Interviewer: What chemical problem does this site on the TusE/DsrC/DsvC family sulfur relay protein pose?

Designer: It mixes exposed hydrophobic side chains with acidic ones. A binder has to cover the greasy surface without stranding charged groups away from water or a partner. Every structure and effect here is computed, with changes judged by comparing predicted interfaces, and nothing is measured.

Interviewer: The target sequence is: MTNIEQNTSYSPTGNNDSSDRAREVENWNIEQLMHNADQHGVDISDHHLDVIHFLRDYYVENGWPKKTHELTRLLDKKFKHIGGKRYLHQLFPQGPLTQGAQLAGLPALYNVVDRSFGTAH

The starting design, a 69-residue minibinder, is: SEEEELRALAAFFSRRFSPRQLRLFARHQPYPRRSLERIFAREAARRGISEEAAKKLFEAFLKELKKKA

Co-folded model of the target and the binder:
């Protein structure tokens, strides 16, 4: 398998343009957010919502990147002012991409390395 | 009355969310606040409150929420 001509993004639900993805995720609500946050042991804060909004906007505009580290780097850069990826793992102990997407009502990313190198697989 | 309706709707929300959570959702646009408004409108409709009146009651609800901060 070679990656020479592969697409750089994907949608796990097959929604390949931005308007379809926007419709896919428009039903997200605070009742579902709070239920999922309780299940994850997360006390939702302003910074959690900032990350959730970033992930939602990113997914709607771009889908998920096939190379997950690209999104990890964007998150670190976007939130560098509050501590970057170290702080993001404090907000989302089981991983900012894994927990962040679940709390944001977004489809799960494939092959994510979130908590440690041993949990991606 | 509007006051009785607002009190009932506010009580509905206080059973589900803390004041901190409600203020958090109200200040984050568009999604948490829009979701809060949708739940409010759904409950208002269940109580026979018109869509127009529900919108006015929602604005009053937000104002009362800010006073309790």
């Amino acid at each position: 398998m070679t990656n020479i001509e592969q697409n750089t993004s994907y949608s796990p639900t097959g929604n390949n343009d931005s308007s379809d993805r926007a419709r896919e995720v428009e039903n997200w609500n605070i009742e579902q957010l709070m239920h999922n946050a309780d299940q994850h042991g997360v006390d939702i804060s302003d910074h959690h919502l900032d990350v959730i909004h970033f992930l939602r906007d990113y997914y709607v505009e771009n889908g998920w990147p096939k190379k997950t580290h690209e999104l990890t780097r964007l998150l670190d850069k976007k939130f560098k002012h509050i501590g970057g990826k170290r702080y993001l793992h404090q907000l989302f102990p089981q991983g900012p991409l894994t927990q962040g997407a679940q709390l944001a009502g977004l489809p799960a990313l494939y092959n994510v390395v979130d908590r440690s190198f041993g949990t991606a697989h | 009355s509007e006051e009785e309706e607002l009190r009932a709707l506010a009580a509905f929300f206080s059973r589900r969310f803390s004041p901190r959570q409600l203020r958090l959702f109200a200040r984050h646009q568009p999604y948490p606040r829009r979701s809060l408004e949708r739940i409010f409108a759904r409950e208002a409709a269940r109580r026979g409150i018109s869509e127009e009146a529900a919108k006015k009651l929602f604005e009053a609800f937000l104002k009362e929420l800010k006073k309790k901060a």

How do they meet?

Designer: Mostly through the binder's second and third helices and nearby loops. These cover the target's Trp28, Ile30, Met34 and Leu49, while binder arginines pair with its Glu31, Asp43 and Asp46. Each round alters the template, meaning the best design so far, and is compared with it.

Interviewer: The first change is I39V, in the third helix. What happens?

Designer: Computed binding goes down. Binder Ile39 rests against the target's Ile30 and Glu31, whereas valine, one carbon shorter, keeps no stable contact. It probably falls short of that surface.

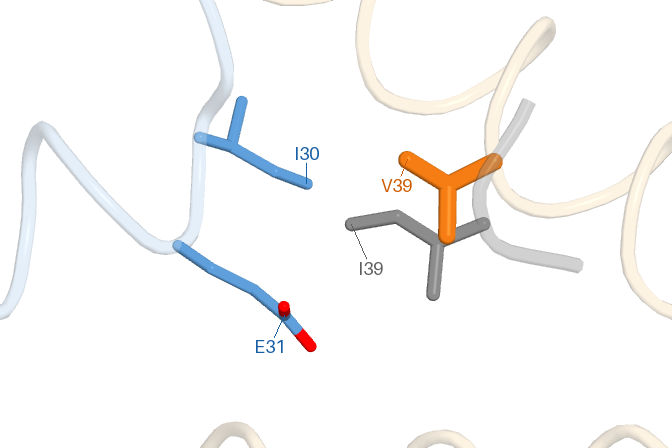
I39V beside target Ile30 and Glu31, with the old side chain gray, the new one orange and target residues blue. These views use one predicted model apiece and draw its polar contacts as dashes; the text goes by what most predictions agree on, which may be fewer bonds.

Interviewer: What about P32F, in the same helix?

Designer: Predicted affinity is essentially unchanged. Proline touches the target's Trp28, Leu49 and His53; phenylalanine trades His53 for Ile30 and Leu33. Binder Arg16 and Gln21 gain contacts, but binder Tyr31 leaves target Trp28 and binder Ile39 leaves target Ile30. Gains and losses may cancel, and the template stays.

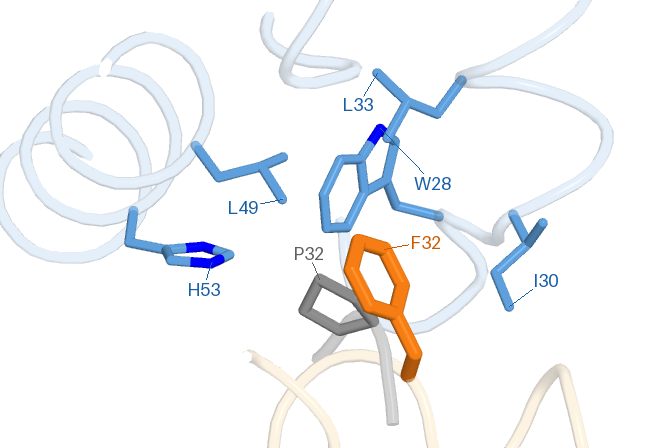
P32F with target Trp28, Ile30, Leu33, Leu49 and His53.

Interviewer: And R27Y together with L36M?

Designer: Computed binding drops sharply. In the template, binder Arg27 forms a salt bridge with target Asp46, and binder Leu36 lies against target Ile30. The variant has no reliable placement on the target, so its contacts are unknown, and this pair alone cannot assign blame.

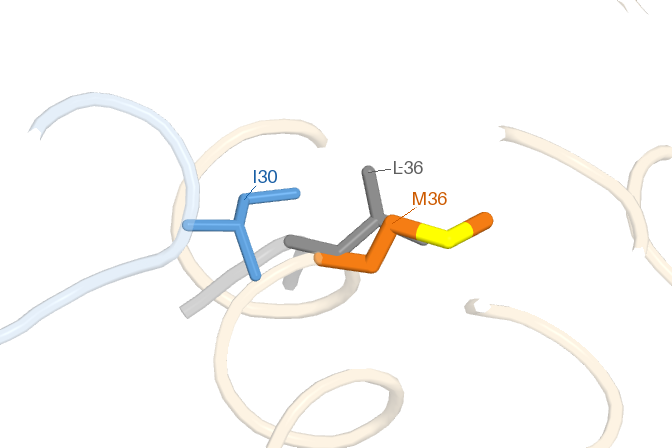
L36M beside target Ile30.

Interviewer: How do R20Y and S35H fare?

Designer: Predicted affinity is much lower, again with an uncertain binding arrangement. Binder Arg20 pairs with target Asp43 and hydrogen bonds to the backbone of target Ile44. Binder Ser35 nestles against the target's Asn29 and Ile30, bonding to the latter's backbone. Losing a charge or crowding a tight spot could each be responsible.

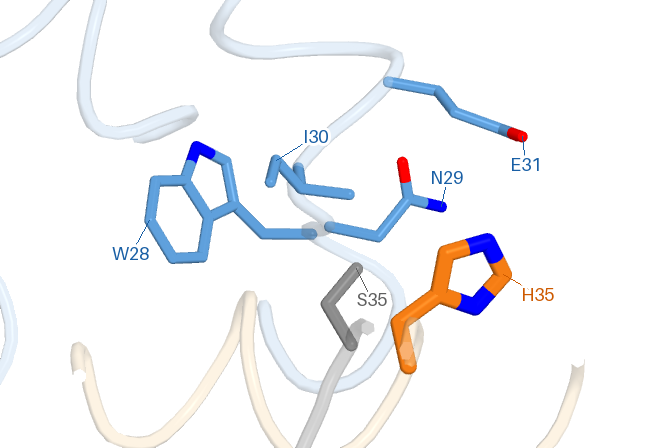
S35H with target Trp28, Asn29, Ile30 and Glu31.

Interviewer: Next come F25W and H28M.

Designer: Computed binding falls steeply, and the complex cannot be modelled with confidence. Binder Phe25 covers the target's Ile30 and Met34, while binder His28 touches its Leu49 and hydrogen bonds to its Asp46. Tryptophan may be too bulky, and methionine cannot donate that bond, but the effects are not separated.

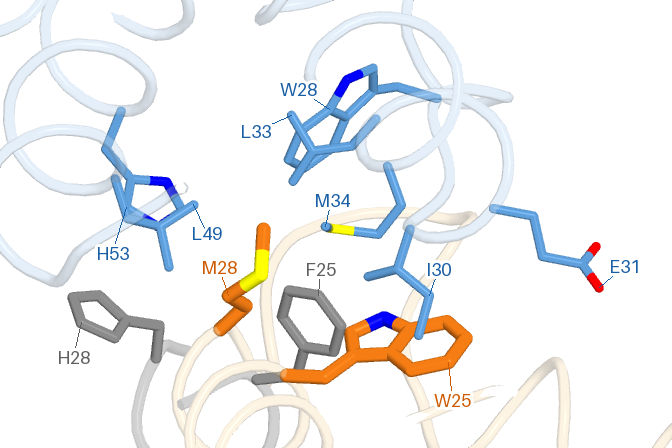
H28M and F25W, laid onto the earlier design's pose, with target Trp28, Ile30, Glu31, Leu33, Met34, Leu49 and His53.

Interviewer: What does L24A do in the second helix?

Designer: It takes predicted affinity far lower. Binder Leu24 fits against the target's Ile44, Ser45, Asp46 and Leu49, and with alanine no dependable pose emerges. A lone methyl group probably leaves that space unfilled.

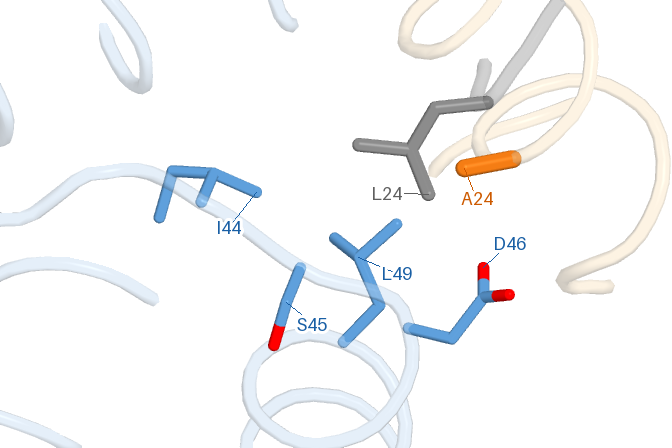
L24A with target Ile44, Ser45, Asp46 and Leu49.

Interviewer: And R27Y by itself?

Designer: Computed binding goes down a long way, with the docking unresolved. Neutral tyrosine cannot replace the salt bridge to target Asp46, which is the likely cause. This change is enough to account for the earlier drop with L36M, whose own effect remains unknown.

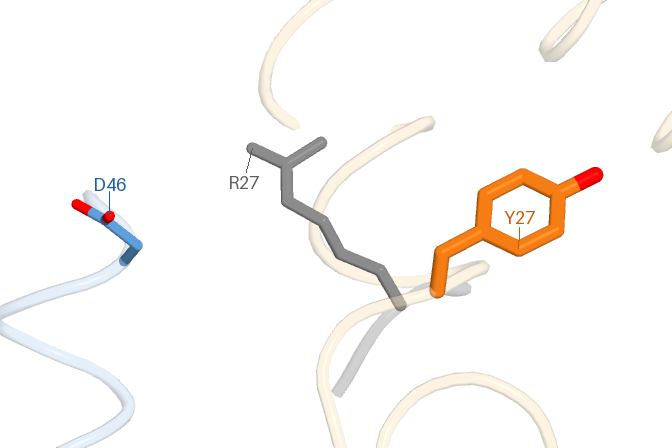
R27Y beside target Asp46.

Interviewer: What about S35L alone?

Designer: The result is a much lower predicted affinity and no trustworthy pose. Leucine lacks the hydroxyl that lets serine bond to the backbone of target Ile30, and it needs more room. Together with the histidine variant, this suggests the position suits something small and polar.

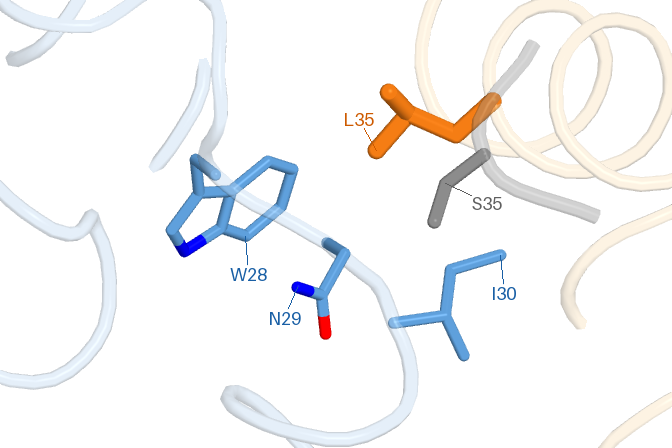
S35L with target Trp28, Asn29 and Ile30.

Interviewer: Then Y31L, in the third helix?

Designer: Computed binding goes up. Tyrosine lies against the target's Trp28 and His53; leucine keeps Trp28 and meets Arg56 in place of His53. A compact aliphatic group may settle more easily beside the tryptophan, though the contacts do not establish why. Y31L joins the template.

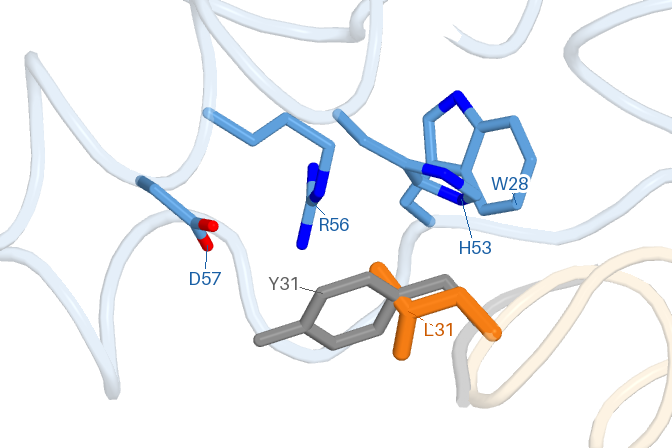
Y31L with target Trp28, His53, Arg56 and Asp57.

Interviewer: How does F17I work out, in the loop before the second helix?

Designer: Predicted affinity is far lower, and the binder's position becomes uncertain. Its Phe17 covers the target's Ile30 and Met34. Isoleucine is also hydrophobic, but branches close to the backbone and probably cannot reproduce the ring's reach and flat face.

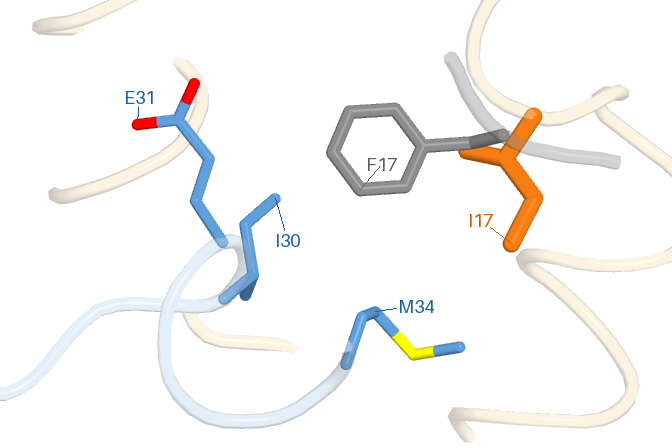
F17I, laid onto the earlier design's pose, with target Ile30, Glu31 and Met34.

Interviewer: What happens with P30D and P32F together?

Designer: Computed binding rises greatly, and both enter the template. Binder Pro30 has no lasting contact, and aspartate only grazes target His53. Phenylalanine again replaces proline's contact with target His53 by reaching Ile30 and Leu33, keeping Trp28 and Leu49. Binder Leu31 shifts from target Arg56 onto Leu49 and His53, and binder Arg16 pairs with target Glu31. Meanwhile, binder Phe17 leaves target Met34, and binder Ile39 leaves target Ile30.

Interviewer: Which change deserves the credit?

Designer: That is unresolved. P32F made little difference when the binder still had Tyr31, and P30D is not tested alone. Leu31 may make room for the ring, or replacing prolines may let the start of the helix settle differently.

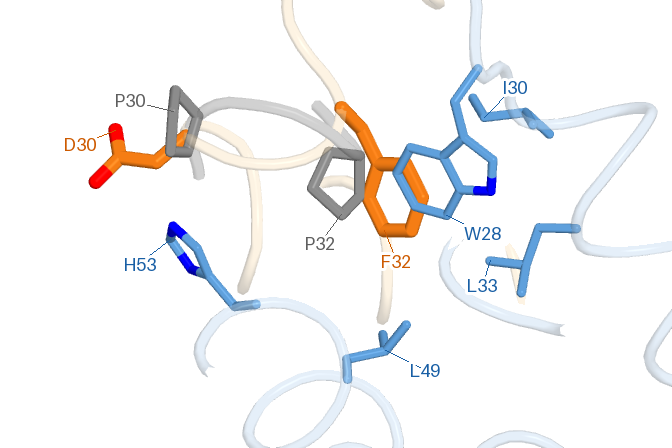
P32F and P30D with target Trp28, Ile30, Leu33, Leu49 and His53.

Interviewer: On that template, what do F12Y and I39V do?

Designer: Predicted affinity is lower. Binder position 12, in the first helix, holds no steady target contact with either ring. Binder Ile39 now has none either, and valine merely brushes target Glu31. These contacts do not explain the decline.

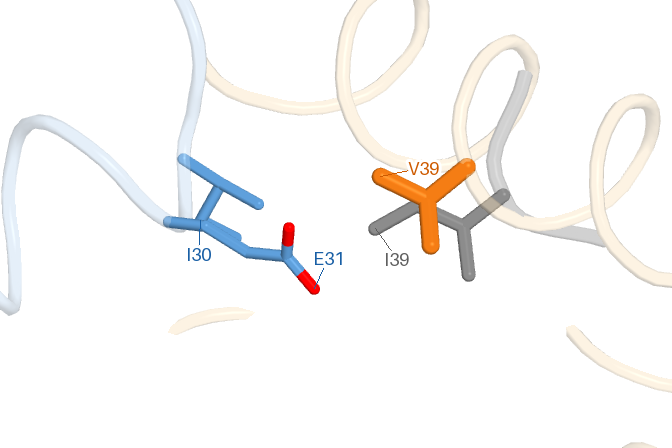
I39V with target Ile30 and Glu31.

Interviewer: And F17W with R38K?

Designer: Down goes computed binding. Tryptophan preserves phenylalanine's contact with target Ile30, but lysine scarcely reaches target Asn27, to which binder Arg38 hydrogen bonds. Binder Arg34 also loses its bond to the backbone of target Glu26, while binder Ile39 and Arg42 pick up target Glu31. Weaker bonding to that target loop may matter, though either change could cause the drop.

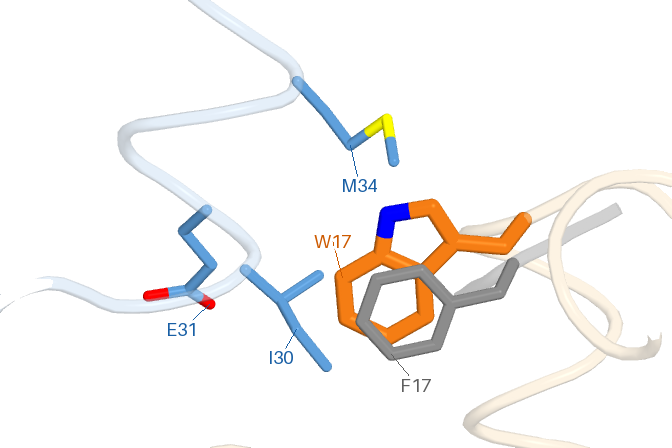
F17W with target Ile30, Glu31 and Met34.

Interviewer: What follows from R27Q and F32H?

Designer: A large fall in predicted affinity, with no convincing model of the complex. Glutamine removes the charge facing target Asp46, as tyrosine did. Histidine puts a polar ring where binder Phe32 sits among the target's Trp28, Ile30, Leu33 and Leu49. Both are plausible liabilities.

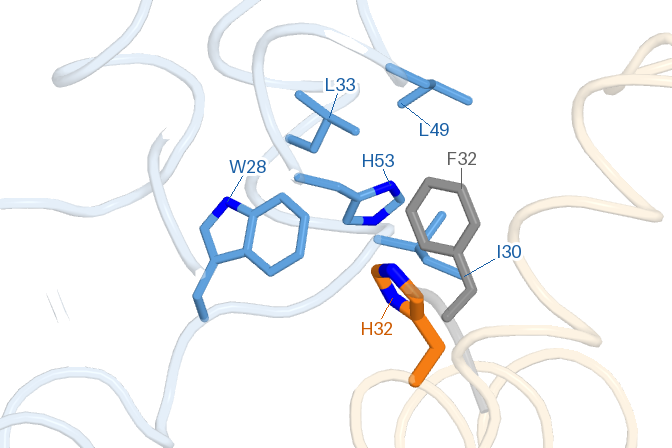
F32H with target Trp28, Ile30, Leu33, Leu49 and His53.

Interviewer: How about L31F?

Designer: Computed binding goes down markedly. Phenylalanine keeps the target's Trp28 and His53 but leaves Leu49 for Ile52 and Arg56. Binder Ile39 gains target Glu31, while binder Arg34 loses its backbone bond to target Glu26. Leucine has now outranked both tyrosine and phenylalanine here, so a ring may nudge the helix out of its preferred position.

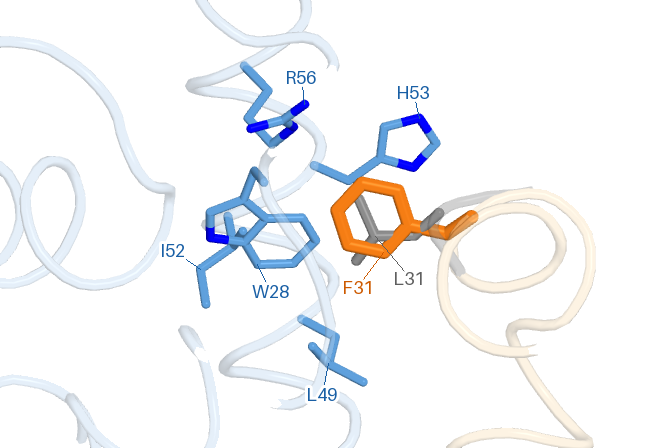
L31F with target Trp28, Leu49, Ile52, His53 and Arg56.

Interviewer: And F17L paired with R34L?

Designer: Predicted affinity ends up much lower. Binder Leu17 still touches target Ile30, but binder Leu34 hardly meets target Glu26, where arginine makes both a salt bridge and a backbone hydrogen bond. Binder Ser35 loses its packing against target Ile30, and binder Phe25 gains target Leu49. The missing polar anchor is a reasonable suspect, but so is the missing ring.

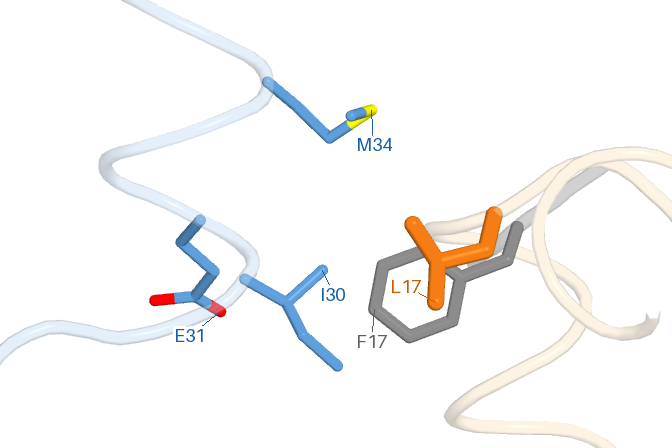
F17L with target Ile30, Glu31 and Met34.

Interviewer: What do F17H and I39V give?

Designer: A steep decline in computed binding. Histidine makes only a glancing contact with target Ile30, and binder position 39 stays unengaged. The bond to the backbone of target Glu26 passes from binder Arg34 to binder Arg38, which lets go of target Asn27. A polar ring probably covers isoleucine poorly, though I39V may contribute.

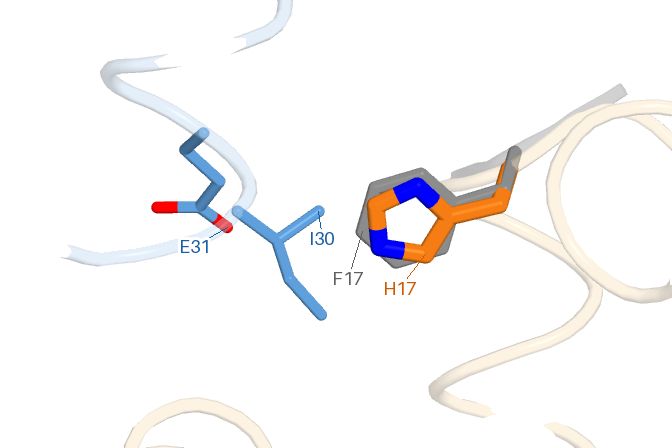
F17H with target Ile30 and Glu31.

Interviewer: What does F12Y do on its own?

Designer: Predicted affinity holds about level, and the template is kept. Neither ring has a stable target contact. This points to I39V as the likelier cause of their joint decline, perhaps because valine supports the binder's helix less well.

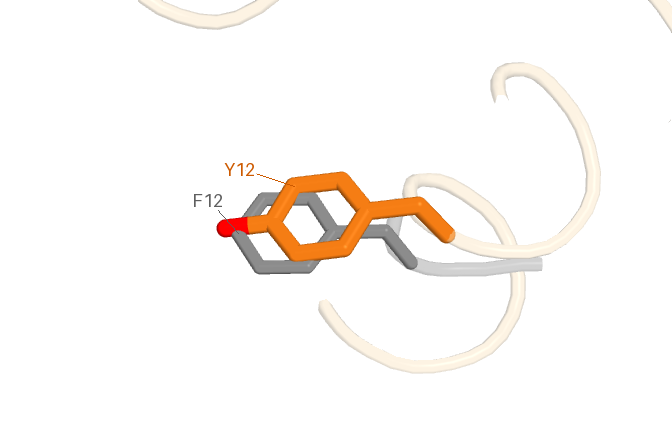
F12Y, with no target residue near enough to be drawn.

Interviewer: And R16A with R20K?

Designer: Computed binding stays much the same, so neither is adopted. Alanine gives up the salt bridge from binder Arg16 to target Glu31. Lysine keeps both the pairing with target Asp43 and the bond to the backbone of target Ile44. Unless the effects offset, the first bridge is dispensable and either cation serves at binder position 20.

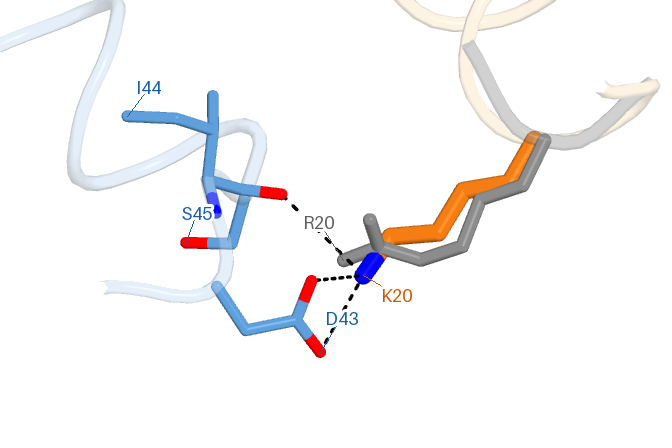
R20K with target Asp43, Ile44 and Ser45.

Interviewer: Which design comes out best overall?

Designer: The one carrying P30D, Y31L and P32F. Its interface is confidently modelled, and its predicted affinity is far higher than the starting design's.

Its sequence is: SEEEELRALAAFFSRRFSPRQLRLFARHQDLFRRSLERIFAREAARRGISEEAAKKLFEAFLKELKKKA

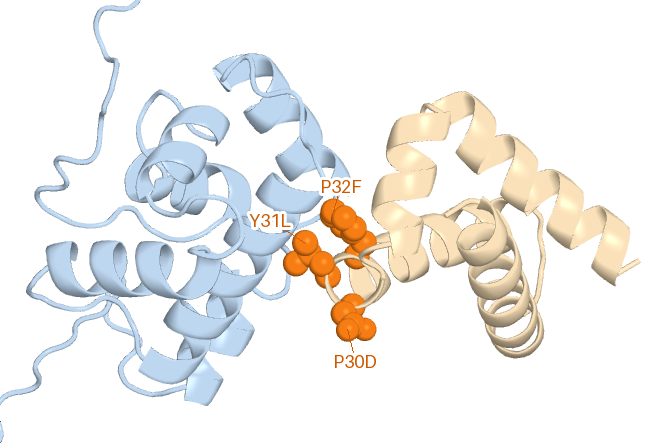
The whole final complex, with the target pale blue, the binder pale orange and side chains differing from the start as orange spheres.

Interviewer: So what does this target want from a binder?

Designer: The predictions favor closely fitted hydrophobic side chains bordered by polar anchors. Binder Leu31 and Phe32, accompanied by Asp30, cover the patch around target Trp28 and Leu49, with binder Leu24 filling in beside target Ile44. Binder Phe17, Phe25 and Leu36 surround target Ile30, and small, polar binder Ser35 bonds to its backbone.

For the target's acids, they favor binder Arg27 and His28 at Asp46, and arginine or lysine at binder position 20 facing Asp43. Binder Arg34 and Arg38 hold the target's Glu26 and Asn27, although their value, like that of Phe25, His28 and Leu36, is inferred only from contacts and paired changes.

On the binder, the predictions argue against a ring at 31, bulk at 35, a neutral residue at 27, shortening Leu24 or Ile39, and replacing Phe17, even with another hydrophobic side chain.